The target is the bacterial large ribosomal subunit protein bL17.

Target sequence: MRHRNGLRKLNRTSAHRQAMLRNMATSLIEHEVIKTTLPKAKELRRVVEPLITLAKNPTLANRRLAYSRLAGRQARDDGASLAHQMVAKLFDELGPRYKERPGGYTRILKMGFRVGDNAPMALVELVDRPDAVEETQHSDAKDQATE

Starting minibinder sequence: HMTKEEIKEEIELYKALIKELKEMLKIGRMHIKMNKDLVKEEKGKSKDKVKRYKMAIKQFRENMKGIRKDIKELKKLIKELRAQ

A model of the two together, with the target as the first chain:
């Protein structure tokens, strides 16, 4: 549709969007729940579920592929990146957890619309997570519950 | 040169991208706050967890810095298109 300077700028912005999606994927792997808008939740699921599928077969090749997808093209080669540690969790904890599940390792819960701009909000969470993900929102739930 | 309709379509595309990038900043701030709270809770317990949470904060901050630059550039492009 667009073959103008706008398309080239859109491509650069797409790379930054993909980097943010990788950071969100890392956060979902670590905390097993994340809030976002509904369209972004669908994009995030498409990033994370193939990673979990890779982790169900824990070969070195699959670890390297998962690392490449989580770290992206310009990842540092310092060996201590967060992406490297999340690949470890992915293969050591999540792969075994979902080994018998044929897919559908994430769940998207619609969370209504955000006040102000009416953005459709969603929670993305891993199914069957051990910290009672089924009921609890953890990140910025905010509500400082007293008590 | 772009037609008036093409200029309008391009502006709407950039506005949609800015809206999406602003949402990603809001998500990033939320994750930074969560990780800061986790650092406080884990201090003195697991050095590995504290290190990991601090790395997450750094990565979100760096990525958000890039996203803020993208938003500024998109706003500048909208201004230039409106001045045509």
């Amino acid at each position: 549709m667009r073959h103008r300077n706008g398309l080239r700028k859109l491509n650069r912005t797409s790379a930054h969007r993909q980097a943010m999606l990788r950071n969100m994927a890392t956060s979902l792997i670590e905390h097993e729940v994340i809030k976002t808008t509904l369209p972004k939740a669908k994009e995030l699921r498409r990033v994370v579920e193939p990673l979990i599928t890779l982790a169900k077969n824990p070969t070195l090749a699959n670890r390297r592929l998962a690392y490449s997808r989580l770290a992206g093209r310009q990842a540092r080669d310092d060996g201590a990146s967060l992406a490297h540690q999340m690949v470890a969790k992915l293969f050591d904890e999540l792969g075994p957890r979902y080994k018998e599940r044929p897919g559908g390792y994430t769940r998207i819960l619609k969370m209504g619309f955000r006040v102000g701009d009416n953005a459709p909000m969603a929670l993305v969470e891993l199914v069957d997570r051990p910290d009672a993900v089924e009921e609890t929102q953890h990140s910025d739930a905010k509500d400082q519950a007293t008590e | 040169h772009m037609t008036k309709e093409e200029i309008k379509e391009e502006i709407e595309l950039y506005k949609a991208l800015i809206k999406e990038l602003k949402e990603m900043l809001k998500i990033g701030r939320m994750h930074i706050k969560m990780n800061k709270d986790l650092v406080k809770e884990e201090k003195g317990k697991s050095k590995d967890k504290v290190k990991r949470y601090k790395m997450a904060i750094k990565q979100f901050r760096e990525n958000m810095k890039g996203i803020r630059k993208d938003i500024k550039e998109l706003k500048k492009l909208i201004k230039e298109l409106r001045a045509q």

All structures here are computed models of the binder with its target, and the binding outcomes drawn from them are predictions, not measurements.

## Design 1: L74N

Binder L74, in helix 2, makes no steady contact with the target. What happens when this leucine becomes a polar asparagine?

Result: L74N is predicted to improve binding greatly, and this design becomes the current lead. N74 has no steady target contact either, although binder K26 now packs against target R114. The contacts do not explain so large a gain.

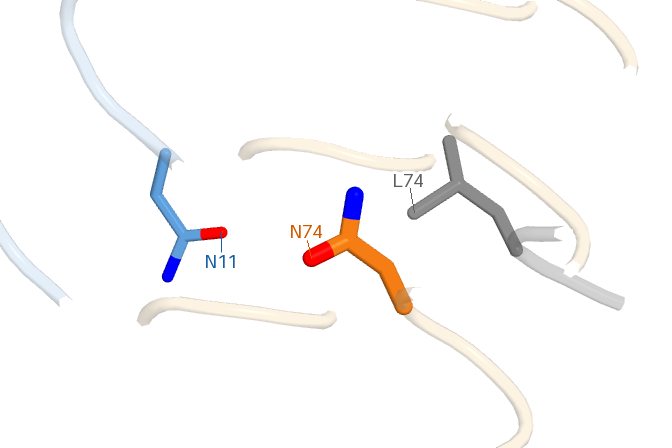
L74N near target N11, with the old side chain in gray, the new one in orange and the target in blue. Here and below, any dashes link polar atoms that lie close in one sampled model; only those that persist from model to model count as bonds in the text.

## Design 2: I67Y

In helix 2, binder I67 rests against target H16 and M20. How does a larger, aromatic tyrosine fare here?

Result: The design is a far poorer predicted binder than the current lead, so I67 stays. The model gives no reliable placement from which to read new contacts. Tyrosine may be too bulky for the space that isoleucine fills.

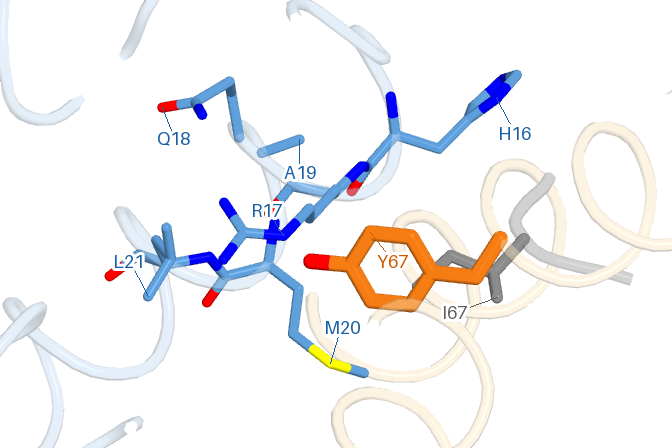
I67Y laid onto the current lead's pose, beside target residues H16 through L21.

## Design 3: Y14T

Binder Y14 sits in helix 1 and has no consistent target partner in the current lead. What follows from exchanging its ring for a small threonine?

Result: Y14T is predicted to impair binding severely and is dropped. The complex cannot be modelled with confidence, so contacts offer no explanation. Threonine favors helices less than tyrosine does and covers less surface, and either could matter.

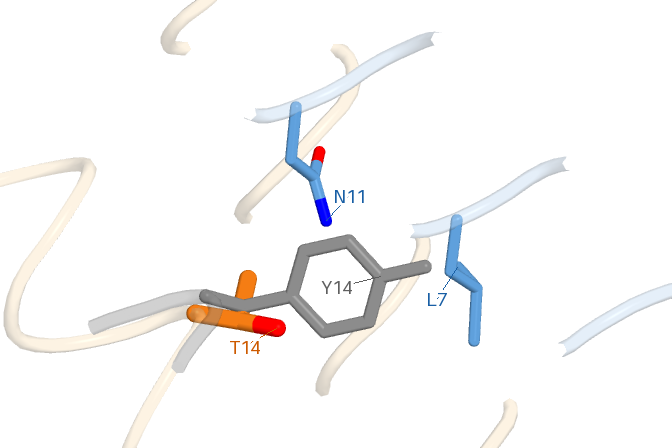
Y14T superimposed on the current lead's pose, with target L7 and N11.

## Design 4: H31F

Binder H31, in helix 1, lies against target I34. What does a wholly nonpolar phenylalanine ring do in its place?

Result: H31F gives a better predicted binder and joins L74N in the current lead. F31 keeps the contact with target I34 and also packs against target M24 and S27. This largely hydrophobic patch probably suits phenylalanine better than the more polar histidine.

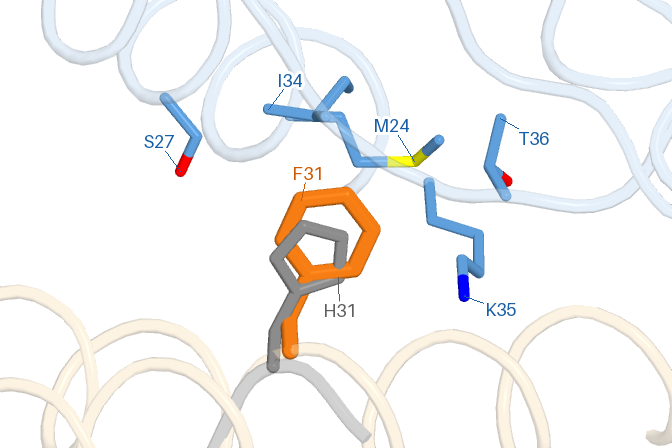
H31F among target M24, S27, I34, K35 and T36.

## Design 5: K69A

Binder K69, in helix 2, has no lasting contact with the target. Does trimming it to alanine matter?

Result: Predicted binding is about the same, and the current lead keeps K69. A69 does not engage the target either, which suggests that the lysine's charge and length contribute little to the interface.

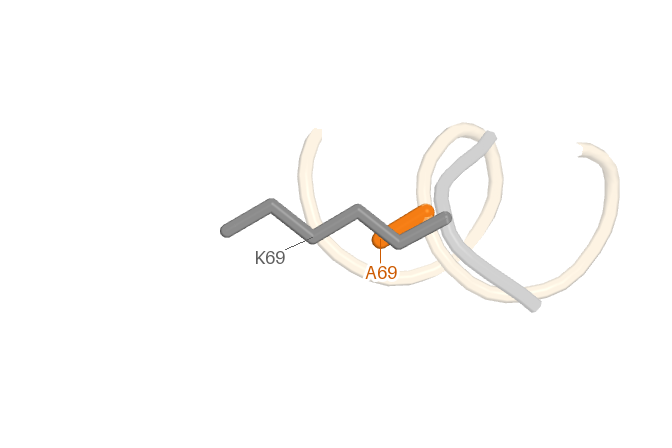
K69A, with no target residue close enough to be drawn.

## Design 6: M24E

In helix 1, binder M24 packs against target R17, M20 and K40. How does a negatively charged glutamate compare?

Result: M24E leaves predicted binding essentially unchanged and is not carried forward. E24 forms salt bridges with target R17 and K40 but sits near the like charge of target E43. Among other shifts, binder E20 loses its bridge to target K40, while binder M34 gains packing against target H31 and I34. The new attractions may simply offset what is lost.

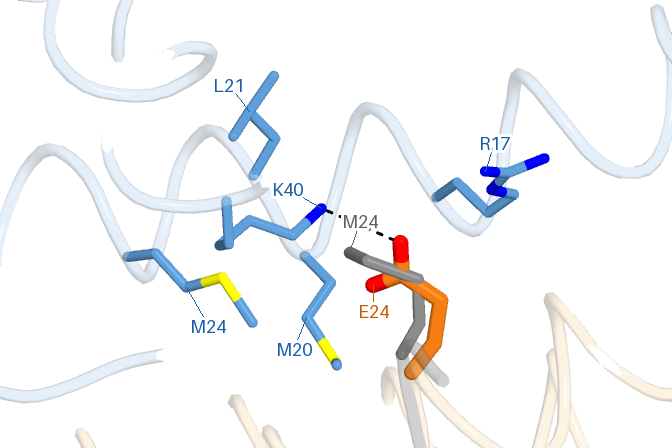
Binder substitution M24E, with target R17, M20, L21, M24 and K40.

## Design 7: E20S

Binder E20, in helix 1, packs against target R17, forms salt bridges with target R17 and K40, and lies near the negative target E43. What is the effect of a short, neutral serine?

Result: This is a much poorer predicted binder, and E20 is retained. Its pose is too uncertain to assign contacts. Serine cannot form salt bridges, and losing them probably outweighs any relief from repulsion by target E43.

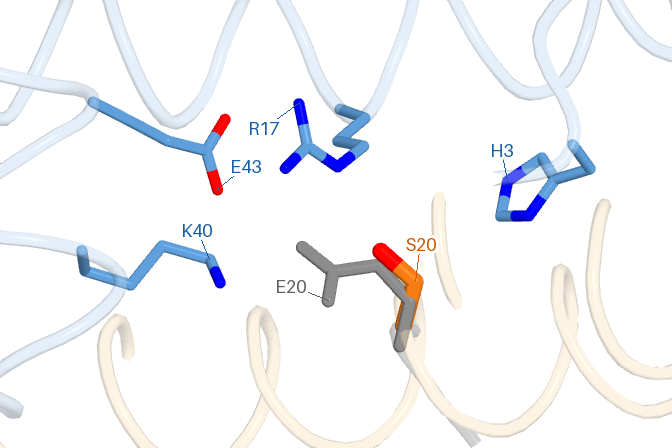
E20S laid onto the current lead's pose, with target H3, R17, K40 and E43.

## Design 8: M30Y

Binder M30, in helix 1, touches target R114 and M121. What if a rigid tyrosine replaces this flexible methionine?

Result: The design is predicted to bind about as well as the current lead, which keeps M30. Y30 packs against target K35 instead, and binder N63 loses contact with target A19. One set of packing contacts seems to serve about as well as the other.

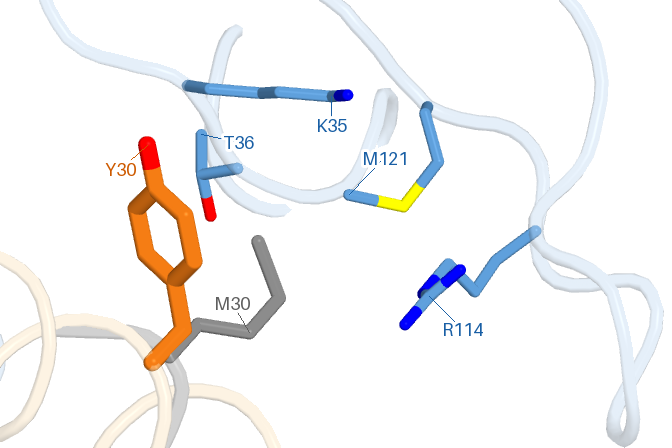
M30Y beside target K35, T36, R114 and M121.

## Design 9: E23Q

Binder E23, in helix 1, holds no steady target contact in the current lead. What comes of removing its charge with the similarly sized glutamine?

Result: Predicted binding stays level, and E23Q is not adopted. Q23 hydrogen bonds to target R114 and D117. Elsewhere, binder K26 meets target D117, binder I27 meets target M20, and the backbone of binder G66 hydrogen bonds to target H16, while binder N63 leaves target A19. The added contacts bring no clear benefit, perhaps partly because exposed hydrogen bonds compete with water.

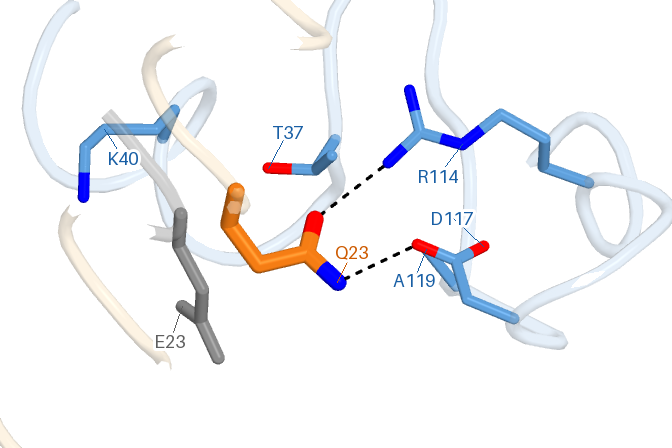
E23Q with target T37, K40, R114, D117 and A119.

## Design 10: F60I

The ring of binder F60, in helix 2, sits against target M20, N23 and M24. How does isoleucine, also hydrophobic but branched, do here?

Result: F60I is predicted to impair binding greatly, so F60 remains. I60 still touches target M20 and N23 but not target M24, and binder R52 no longer packs against target E30. The site seems to depend on shape, with a branched side chain a poor stand-in for a flat ring.

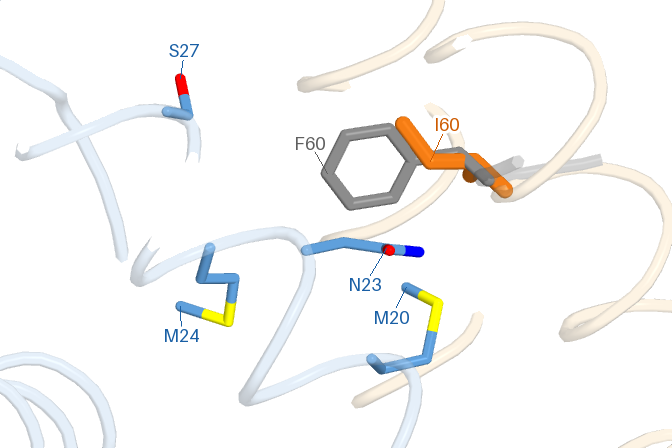
F60I facing target M20, N23, M24 and S27.

## Design 11: E23Y

Binder E23 still lacks a steady target partner in the current lead. What does a tyrosine do at this helix 1 position?

Result: E23Y makes a poorer predicted binder and is set aside. Y23 packs against target A119. The changes elsewhere, at binder I27, N63 and G66, also occur with E23Q, so they are unlikely to explain the decline. A bulky ring may fit this polar area less well than glutamate or glutamine.

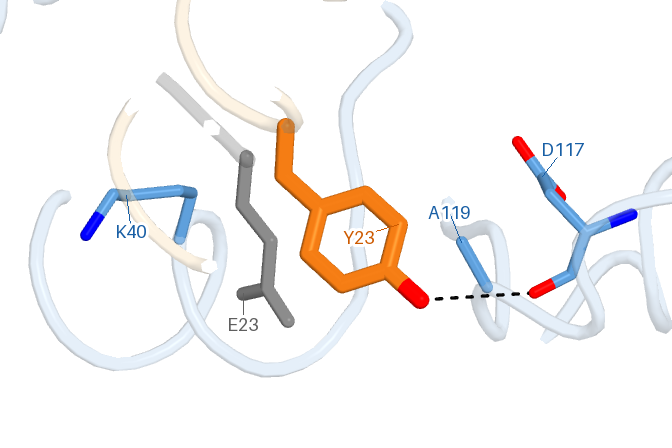
E23Y near target K40, D117 and A119.

## Design 12: A56I

Binder A56, in helix 2, only grazes target L82. What happens when it grows into an isoleucine?

Result: A56I is predicted to improve binding, and the current lead becomes L74N+H31F+A56I. I56 packs against target T26, S27, E30 and L82. In helix 1, binder L17 gains contact with target K9, and binder L21 and M24 with target H16, although binder E20 loses its packing against target R17 and its bridge to target K40. Isoleucine probably fills space that alanine leaves empty.

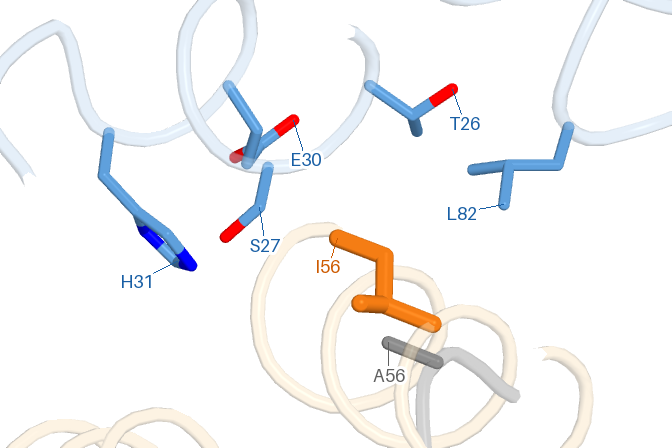
A56I among target T26, S27, E30, H31 and L82.

## Design 13: N63Y

Binder N63, in helix 2, makes only light contact with target A19, M20 and N23. How does the interface respond to a larger tyrosine?

Result: The design is a poorer predicted binder, and N63 is kept. Y63 packs against target A19 and M20, but binder L21 loses contact with target T13, binder I56 with target S27, and binder Q59 loses its backbone hydrogen bond to target N23. The ring may gain its own contacts by nudging other parts of the interface apart.

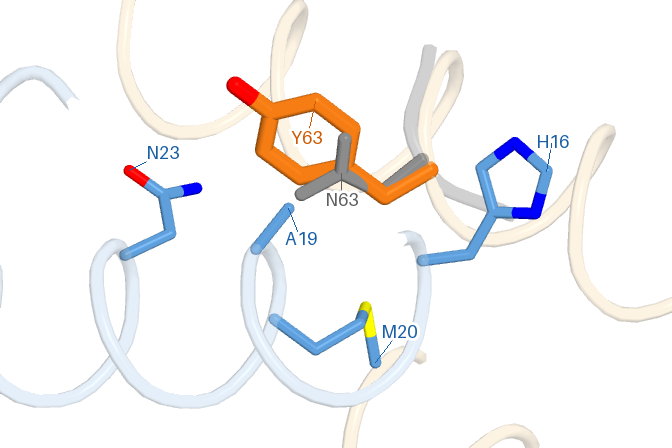
N63Y beside target H16, A19, M20 and N23.

## Design 14: L13T

Early in helix 1, binder L13 lies against target R2, G6 and L10. Does a smaller, more polar threonine make a difference?

Result: There is little change in predicted binding, and the current lead retains L13. T13 has no steady contact with the target, which suggests that the leucine's packing at this end of the interface is dispensable.

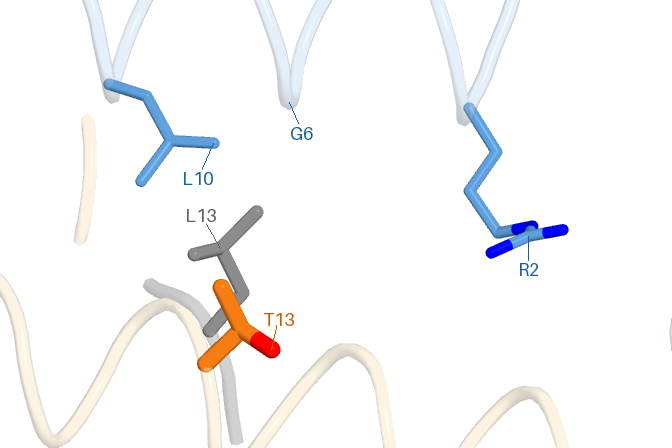
L13T with target R2, G6 and L10.

## Design 15: F60H

Binder F60 continues to pack against target M20, N23 and M24. What about histidine, a smaller and more polar ring, at this helix 2 site?

Result: F60H is a comparable predicted binder and does not replace the current lead. H60 packs only against target N23, and binder I56 loses target S27. Meanwhile, binder I27 reaches target M20, and binder N63 and D70 hydrogen bond to target H16. Set beside F60I, this suggests that a flat ring matters more than hydrophobicity, although the two substitutions are made in different leads.

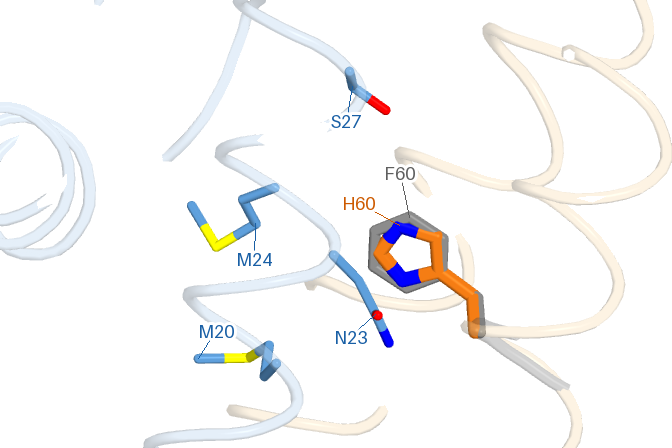
F60H facing target M20, N23, M24 and S27.

## Design 16: L38K

Late in helix 1, binder L38 rests on target H31. How does a positively charged lysine fare there?

Result: L38K is predicted to impair binding and is dropped. K38 still packs against target H31. Farther away, binder L13 loses target L10, and binder L21 and M24 lose target H16, while binder E20 regains its bridge to target K40 and binder I56 and Q59 gain contacts with target N23. Lysine may be a less suitable packing partner, but the local contacts do not settle the cause.

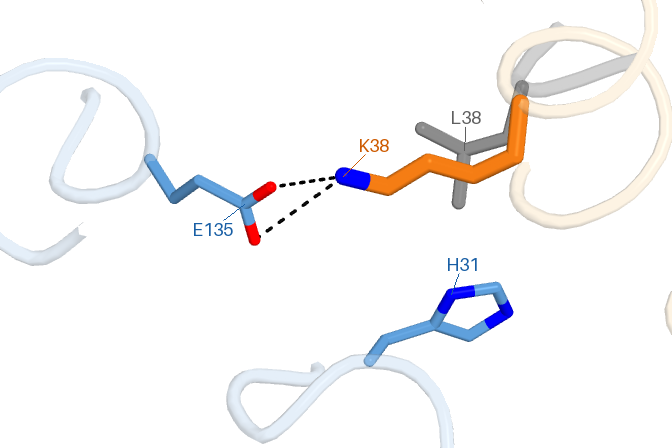
L38K with target H31 and E135.

## Design 17: E73M

Binder E73, in helix 2, forms salt bridges with target K9 and R12. What follows when it becomes an uncharged methionine?

Result: A poorer predicted binder emerges, so E73 stays. M73 makes no steady target contact. Binder L17 also loses target K9, and binder L21 and M24 lose target H16, alongside the same gains seen with L38K. The likely cost is the missing negative charge opposite this basic patch.

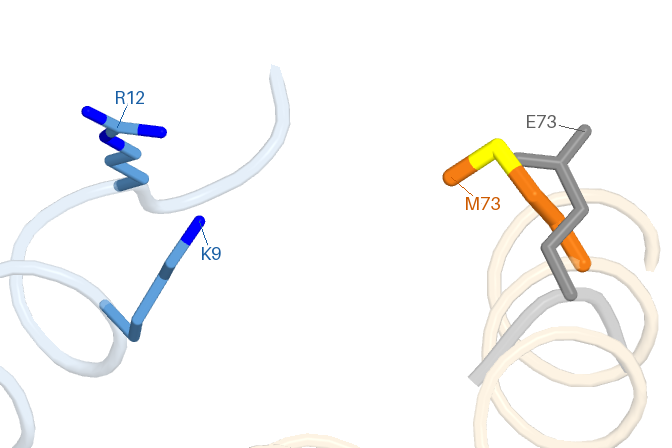
E73M opposite target K9 and R12.

## Design 18: L13M

Binder L13, in helix 1, contacts target R2, G6 and L10. How does methionine, similarly nonpolar but more flexible, compare?

Result: L13M is predicted neither to improve nor to impair binding appreciably, and it is not kept. M13 touches target G6 and L10 but no longer target R2. Together with L13T, this points to a tolerant position.

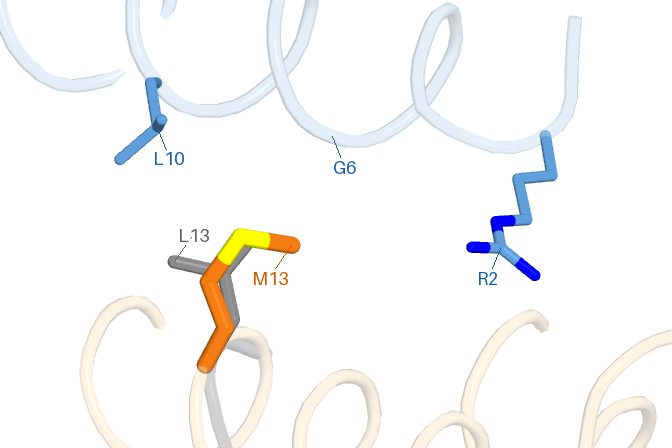
L13M beside target R2, G6 and L10.

## Design 19: K26Q

Binder K26, in helix 1, packs against target R114 despite their like charges and forms a salt bridge with target D117. What does a neutral glutamine do here?

Result: Predicted binding is much the same, and K26 remains. Q26 packs against target R114 and hydrogen bonds to it, but the bridge to target D117 is gone. Binder E23 also loses the bridge to target R114 that it makes in the current lead, along with its closeness to the negative target D117. Removing attractions and repulsions together probably evens out.

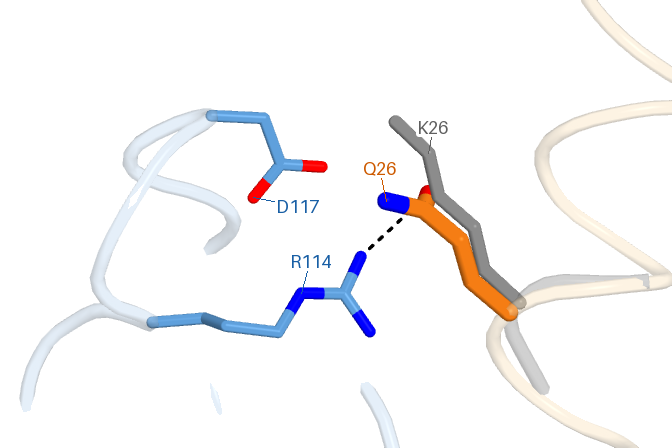
K26Q with target R114 and D117.

## The overall best design

The best design is L74N+H31F+A56I, a far better predicted binder than the start, with a confidently modelled interface.

Final sequence: HMTKEEIKEEIELYKALIKELKEMLKIGRMFIKMNKDLVKEEKGKSKDKVKRYKMIIKQFRENMKGIRKDIKENKKLIKELRAQ

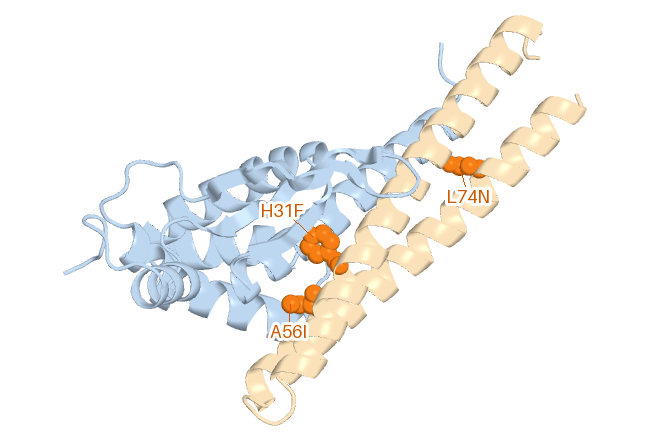
The whole final complex, with the target in pale blue, the binder in pale orange and the side chains that differ from the start as orange spheres.

## What does this target want from a binder?

The predictions favor a closely fitted, mostly hydrophobic center. On the binder, that means phenylalanine at 31 against target M24, S27 and I34, isoleucine at 56 against target T26, S27, E30 and L82, and isoleucine at 67 against target H16 and M20. Position 60 appears to need a flat ring, either phenylalanine or histidine.

Around that center, they favor acidic side chains opposite the target's basic ones, with binder E20 facing target R17 and binder E73 facing target K9 and R12. They also favor leucine at binder position 38 and tyrosine at 14, which in the final model packs against target G6 and K9 and hydrogen bonds to the G6 backbone. Asparagine is strongly preferred to leucine at binder position 74, for reasons the contacts do not reveal.

Binder positions 13, 24, 26, 30 and 69 tolerate the substitutions tried, and 23 accepts glutamine. The predictions argue against tyrosine at 23, 63 or 67, isoleucine at 60, threonine at 14, lysine at 38, and giving up the negative charge at 20 or 73.